# Editing a minibinder against a Penicillium AA1-like domain

The starting design is an 84-residue helical minibinder that sits against an AA1-like domain-containing protein from Penicillium.

Target sequence: MHFSKTLATAATFAMTVYAGFPVASVSFQSWEKCDIGYPTLGEPKFSVDVAVTPATCDKTTVNRDWSINNYAFKARLDTKDTAFCQGVIIWNNEGCSGEPVHFLPFNHSPFAEGQCIPDILDPGFVSFKLACAGF

Starting design: SLIELTEEEKEQLRSIRARAREAHEEGDEEALEEAREEKKEVRSDYWDRAVKEAGFDNREELRESPQKSLIEAAIVQILQEAPQ

In silico complex, binder last:
């Protein structure tokens, strides 16, 4: 809390909070059918994009009903430093708390093309953090 | 450091997966739920061990570490590659 230069400090602080962190775009998808461990083909039934950082917990709802239980994630890192930011950690809750349920790795590419995951998501929320060194 | 599942843990997970498959095919919802609870216990015990192997007394200490994200990612990646 540094308030000796209130206006300039506040404006600089607000701008640097978002400019200083790596960001990934994560696509959370639900599919009418997809095979666990295989690439998704065609169009998902639902798709939601979330901006994800290493410093914030970002969330979206699970667009699931009892008849659809097929999820996939994909992601794009805005930097190319996949040694520093190695993937996206996923929780099945709204607060990135407790044990994560899935990790979506970049594997030396800023584009992570996800596969269908096991049936491990319950209705409610999924939440995300970008897994970077120092965080 | 590498924090692998033990052969005992892998065998437990394979057994749970087989029982869950059978319960699903038979429509035995009670057996399915039991298998799910057993899986949660094995995974939770592994998390506790993996966190200690990574050099932390417990999960709370890990959560305060600047290495938290990469260690959690490594642990989850091992679990998601294990028998499901």
């Amino acid at each position: 809390m540094h308030f000796s230069k209130t206006l300039a400090t506040a404006a600089t602080f607000a701008m640097t909070v978002y400019a200083g962190f790596p960001v990934a775009s994560v696509s959370f998808q639900s599919w009418e059918k997809c095979d666990i461990g295989y690439p998704t083909l065609g169009e998902p039934k639902f798709s939601v994009d979330v901006a994800v950082t290493p410093a914030t917990c970002d969330k979206t709802t699970v667009n699931r009903d009892w008849s659809i239980n097929n999820y996939a994630f994909k992601a794009r890192l805005d930097t190319k430093d996949t040694a520093f930011c190695q993937g996206v950690i996923i929780w099945n809750n709204e607060g990135c708390s407790g044990e994560p349920v899935h990790f979506l790795p970049f594997n030396h590419s800023p584009f992570a093309e996800g596969q269908c995951i096991p049936d491990i998501l319950d209705p409610g929320f999924v939440s995300f953090k970008l897994a970077c060194a120092g965080f | 450091s590498l924090i692998e599942l033990t052969e005992e843990e892998k065998e437990q997970l394979r057994s749970i997966r087989a029982r869950a498959r059978e319960a699903h095919e038979e429509g035995d919802e009670e057996a399915l739920e039991e298998a799910r609870e057993e899986k949660k216990e094995v995974r939770s015990d592994y998390w506790d061990r993996a966190v200690k192997e990574a050099g932390f007394d417990n999960r709370e200490e890990l959560r305060e570490s600047p290495q938290k994200s990469l260690i959690e990612a490594a642990i989850v990646q091992i679990l998601q590659e294990a028998p499901q």

Binder helix 4 lies across the target's strands, with L70 against target Q86 and A131–A133, and A73, V76, Q77 and Q80 around target F103. Binder P66 and S69 hydrogen-bond to the backbone at the target's C-terminus. Binder W47 packs against target E99 and P100, and binder R59 forms a salt bridge with that glutamate.

All structures and outcomes here are computed, and none has been measured in a laboratory.

## 1. R59→W and Q80→V

With R59→W in helix 3 and Q80→V in helix 4, the candidate is predicted to bind far more weakly than the starting design. No reliable pose emerges. Tryptophan cannot form the salt bridge with target E99, and valine cannot reproduce glutamine's hydrogen bonds to target H102 and the F103 backbone. Either loss could contribute.

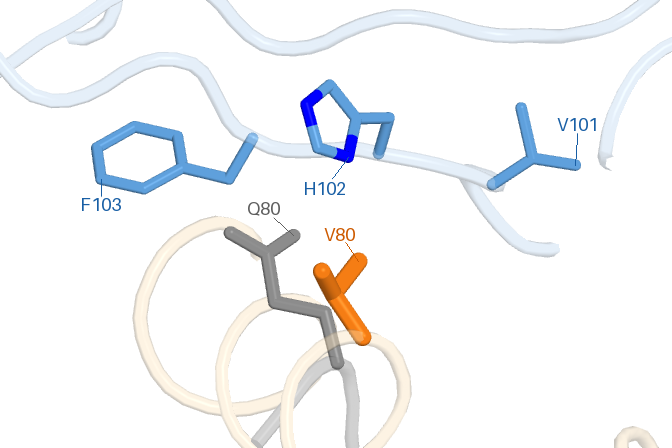
Q80→V beside target V101, H102 and F103, with the old side chain gray, the new one orange and target residues blue. Throughout, dashed lines are the polar contacts of just the one model drawn; the text counts only contacts that most of the models share.

## 2. R43→M and K68→Q

R43→M in helix 2 and K68→Q in helix 4 leave predicted binding about the same. Binder R43 only grazes target V101, and methionine finds no stable partner. Lysine and glutamine both just brush target F135. Binder H24 gains packing against target W66, and S69 a backbone hydrogen bond with F135, without net benefit. The starting design remains the running best.

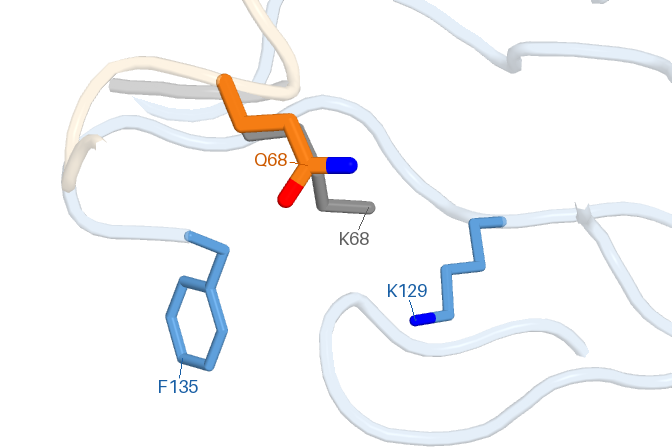
K68→Q with target K129 and F135.

## 3. S44→A and P66→V

S44→A in helix 2 and P66→V in the loop before helix 4 give much weaker predicted binding. The complex cannot be placed with confidence. Binder S44 hardly reaches target E99, whereas P66 packs against target G134 and makes backbone hydrogen bonds with G134 and F135. Proline's rigidity may hold that loop in position, although its role is not isolated.

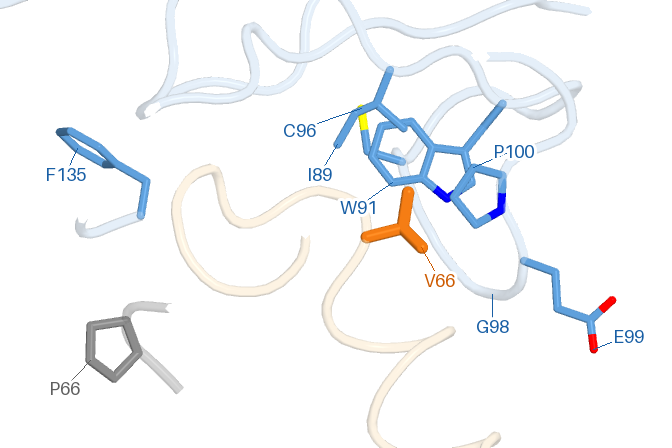
P66→V laid onto the earlier design's pose, near target I89, W91, E99, P100 and F135.

## 4. D57→S and A74→R

The candidate with D57→S in a loop and A74→R in helix 4 is predicted to bind more tightly and becomes the running best. Neither position holds a lasting target contact before or after, so the contacts do not explain the gain. The pair makes the binder more positive, which might suit the acidic target.

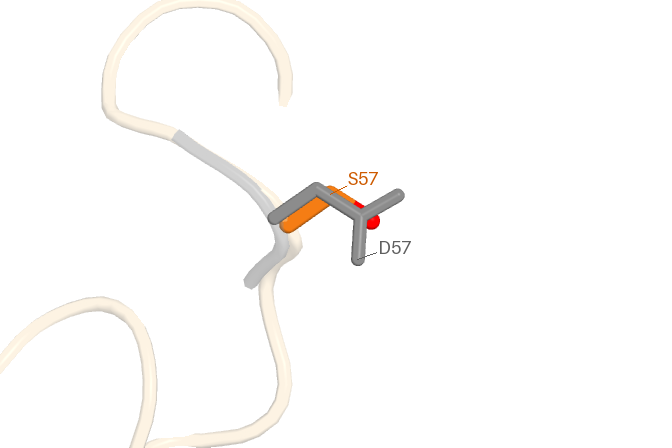
D57→S, with no target residue close enough to draw.

## 5. A35→L and R36→L

A35→L and R36→L, both in helix 2, yield tighter predicted binding. Position 35 stays clear of the target. Binder R36 gives up salt bridges with target D119 and D122 and a hydrogen bond to the L121 backbone, while its replacement only skims I120 and D122.

Binder E29 and L32 now pack against target W66, and L32 also meets target I120. This nonpolar contact may outweigh the lost charge pairs. The new running best carries both leucines along with S57 and R74.

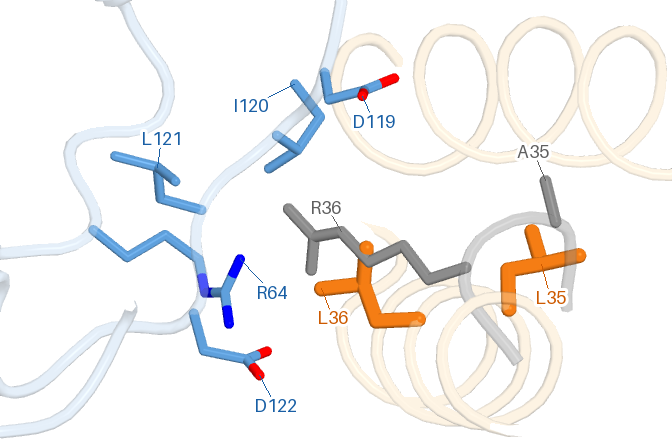
R36→L and A35→L with target R64, D119, I120, L121 and D122.

## 6. K40→A and Q80→N

Predicted binding is far weaker with K40→A in helix 2 and Q80→N. Alanine removes a salt bridge with target D122. The shorter asparagine still hydrogen-bonds to target H102, but trades the F103 backbone for that of V101 and stops packing against H102 and F103. Binder L32 also loses target I120, and V76 loses F103. Both charge pairing and side-chain reach may matter.

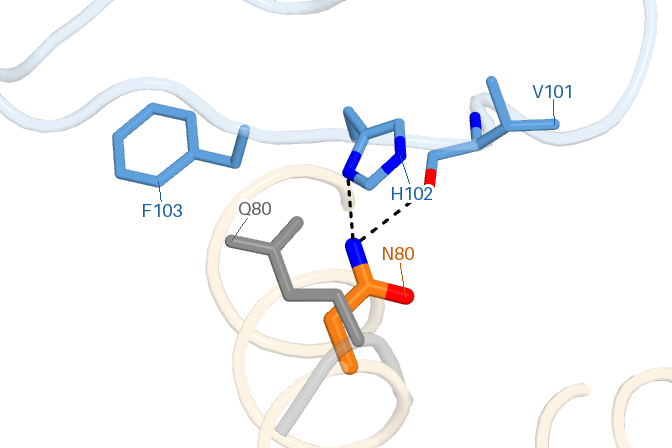
Q80→N beside target V101, H102 and F103.

## 7. R59→E and V76→I

Combining R59→E with V76→I in helix 4 produces a candidate predicted to bind much more weakly. Glutamate cannot pair with target E99 and contacts G98 instead, while binder R43 takes up a salt bridge with E99. Isoleucine retains valine's contacts with target P100–F103, but the pose moves and helix 2 loses its packing on target W66 and I120. Charge reversal, added bulk or both may be responsible.

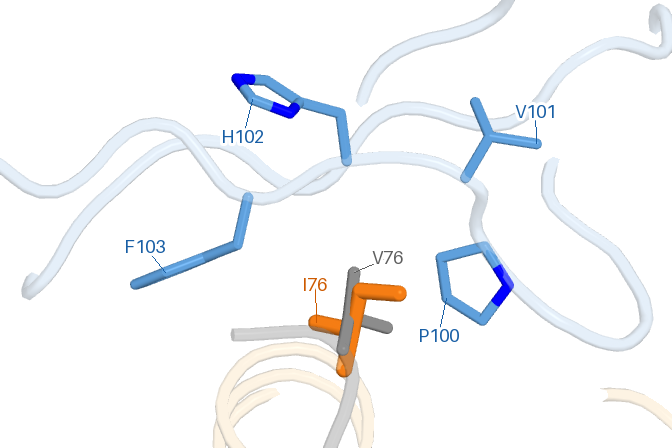
V76→I against target P100, V101, H102 and F103.

## 8. R59→W and E72→V

R59→W together with E72→V in helix 4 causes a large drop in predicted binding. Tryptophan lies against target G98–P100, and valine keeps glutamate's contact with target P100 while adding I89. However, the salt bridge is gone, and binder D48 sits near the like-charged target E99. The extra packing apparently cannot make up for poorer electrostatics.

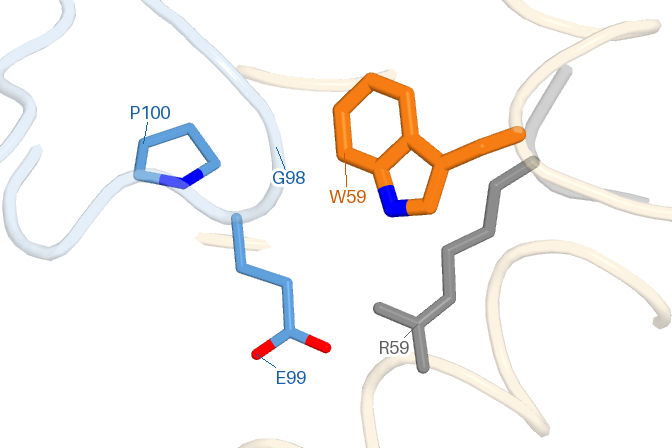
R59→W with target G98, E99 and P100.

## 9. E72→R and A73→T

The helix 4 pair E72→R and A73→T is predicted to bind far more weakly. No dependable pose is found. In the running best, E72 rests on target P100 and A73 fits against target I89 and F103. A branched, polar threonine may suit that nonpolar spot poorly, though the charge reversal next door could also be the cause.

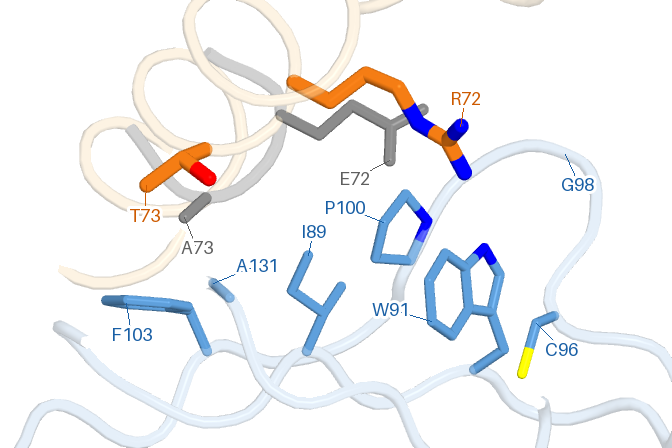
A73→T and E72→R near target I89, W91, P100, F103 and A131.

## 10. L32→D and S69→F

With L32→D in helix 2 and S69→F in helix 4, predicted binding weakens sharply. The binder's placement becomes uncertain. Aspartate puts a charge where leucine covers target W66 and I120. Phenylalanine is much larger than the serine that fits against target A131, and lacks a hydroxyl to offer the F135 backbone.

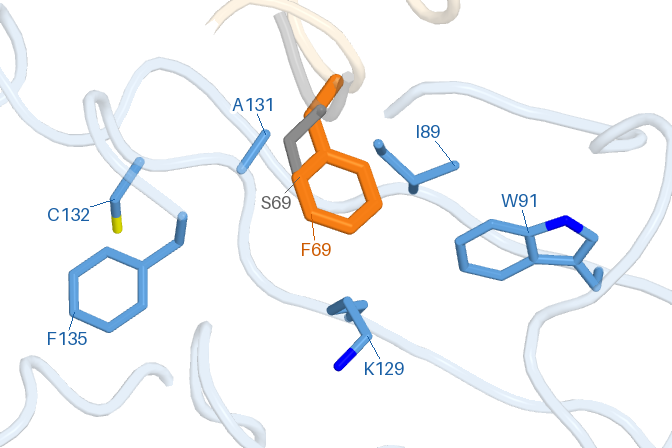
S69→F near target I89, W91, A131, C132 and F135.

## 11. G27→N and A73→I

G27→N in a loop and A73→I make a candidate that is predicted to bind more weakly. Position 27 still only grazes target W66, and isoleucine, like alanine, meets target I89 and F103. Binder L32 loses target I120, however, and P66 loses its packing on G134 and its backbone bond to F135. The larger residue at 73 may prop the surfaces apart.

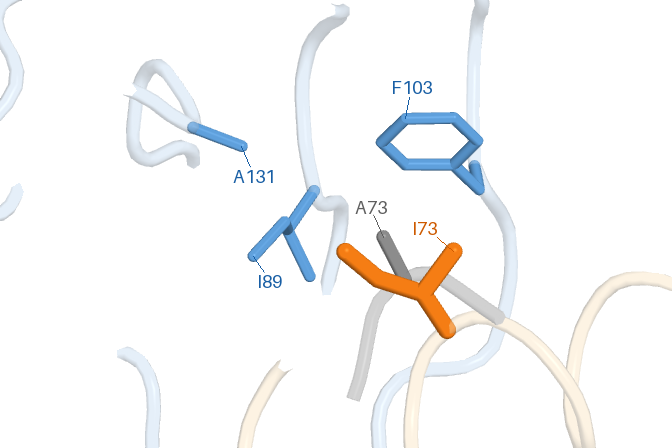
A73→I against target I89, F103 and A131.

## 12. V76→I and Q77→M

V76→I and Q77→M in helix 4 lead to much weaker predicted binding. Methionine preserves glutamine's contact with target F103, while isoleucine keeps P100 and F103 but loses V101 and H102. As in candidate 7, the pose shifts and helix 2 leaves target W66 and I120. The shared edit suggests that position 76 has little spare room.

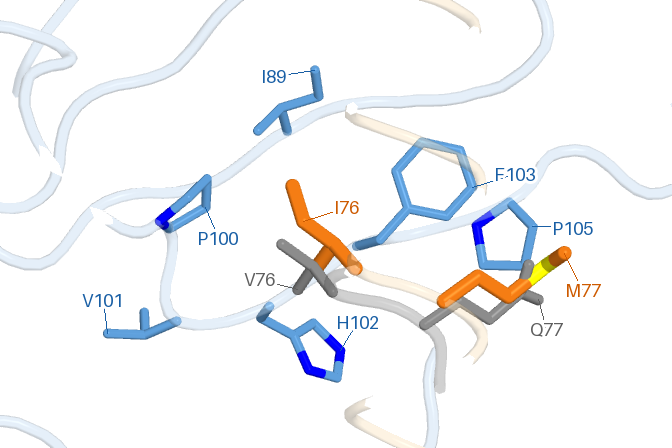
V76→I and Q77→M beside target I89, P100–F103 and P105.

## 13. R59→N and Q80→Y

The candidate bearing R59→N and Q80→Y is predicted to bind far more weakly. It settles into no clear pose. Neutral asparagine cannot form the salt bridge with target E99, and tyrosine's rigid ring is unlikely to reproduce glutamine's hydrogen bonds at target H102 and F103.

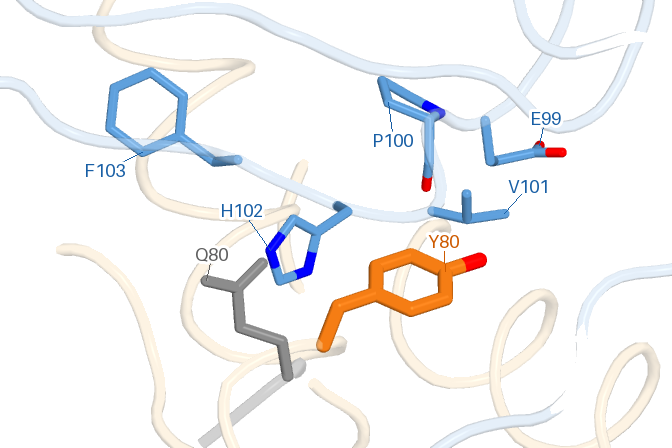
Q80→Y laid onto the earlier design's pose, beside target E99–F103.

## 14. R21→S and Q80→V

Pairing R21→S in helix 1 with Q80→V gives weaker predicted binding. Serine loses only a marginal contact with target P118. Valine still touches target H102 but forfeits the hydrogen bonds and the F103 packing, which is the likelier cause. The decline is milder than in candidate 1, consistent with R59 being retained, although the parent designs also differ.

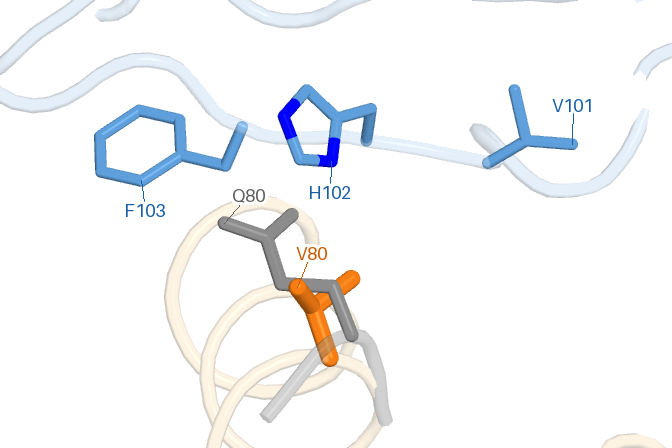
Q80→V with target V101, H102 and F103.

## 15. L70→E and E72→F

L70→E and E72→F in helix 4 weaken predicted binding greatly. No convincing pose results. Glutamate brings a charge to the largely nonpolar site that leucine fills, against target Q86 and A131–A133. Phenylalanine adds bulk beside target P100, and the two effects cannot be separated.

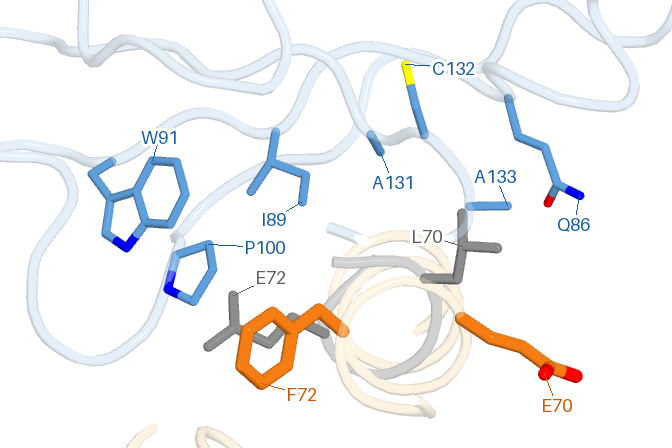
E72→F and L70→E laid onto the earlier design's pose, near target Q86, I89, P100 and A131–A133.

## 16. L70→E and Q77→L

With L70→E and Q77→L, the binder is predicted to bind much more weakly. Leucine at 77 maintains contact with target F103, but glutamate at 70 keeps none of its predecessor's packing. Binder L32 also loses target W66 and I120, and binder P66 loses G134. Together with candidate 15, this suggests that position 70 needs a nonpolar side chain.

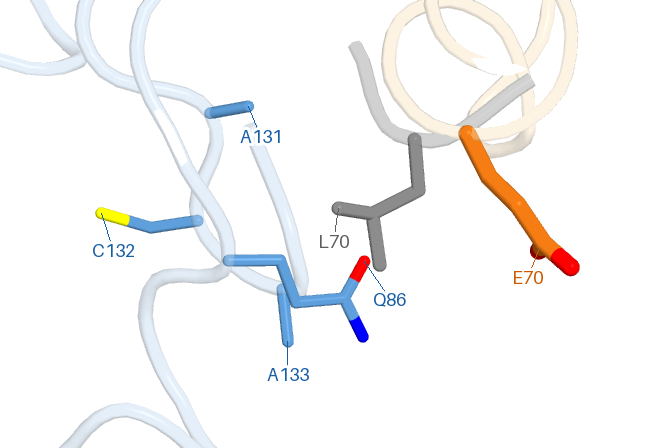
L70→E with target Q86, A131, C132 and A133.

## What this target wants from a binder

The overall best is candidate 5, which carries A35→L, R36→L, D57→S and A74→R and is predicted to bind far more tightly than the starting design.

Final design: SLIELTEEEKEQLRSIRARAREAHEEGDEEALEELLEEKKEVRSDYWDRAVKEAGFSNREELRESPQKSLIEARIVQILQEAPQ

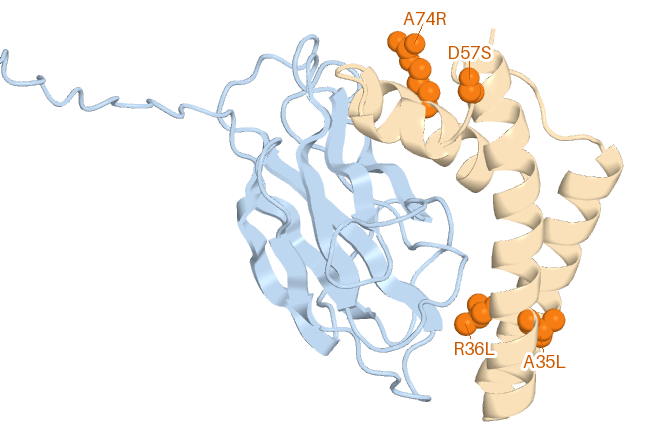
The final complex, with the target pale blue, the binder pale orange and side chains that differ from the start as orange spheres.

Because the edits come in pairs, single-position preferences are inferences. The predictions favor a closely fitting helix 4, with small S69 against target A131, nonpolar L70 against A131–A133, and compact A73 and V76 around target F103. They favor glutamine's reach and hydrogen bonding at binder position 80, and proline at 66 beside the target's C-terminus.

Around that core, they favor positive R59 and K40 opposite target E99 and D122, and nonpolar L32 over target W66 and I120. Not every salt bridge appears necessary, since those of binder R36 are lost in a candidate with tighter predicted binding.

The predictions argue against added bulk at binder positions 69, 73 and 76, negative charge at 32, 59 or 70, and the replacements tried for R59, E72 and Q80. The modelled gains come from positions at the edge of the interface or outside it, with the helix 4 contacts preserved.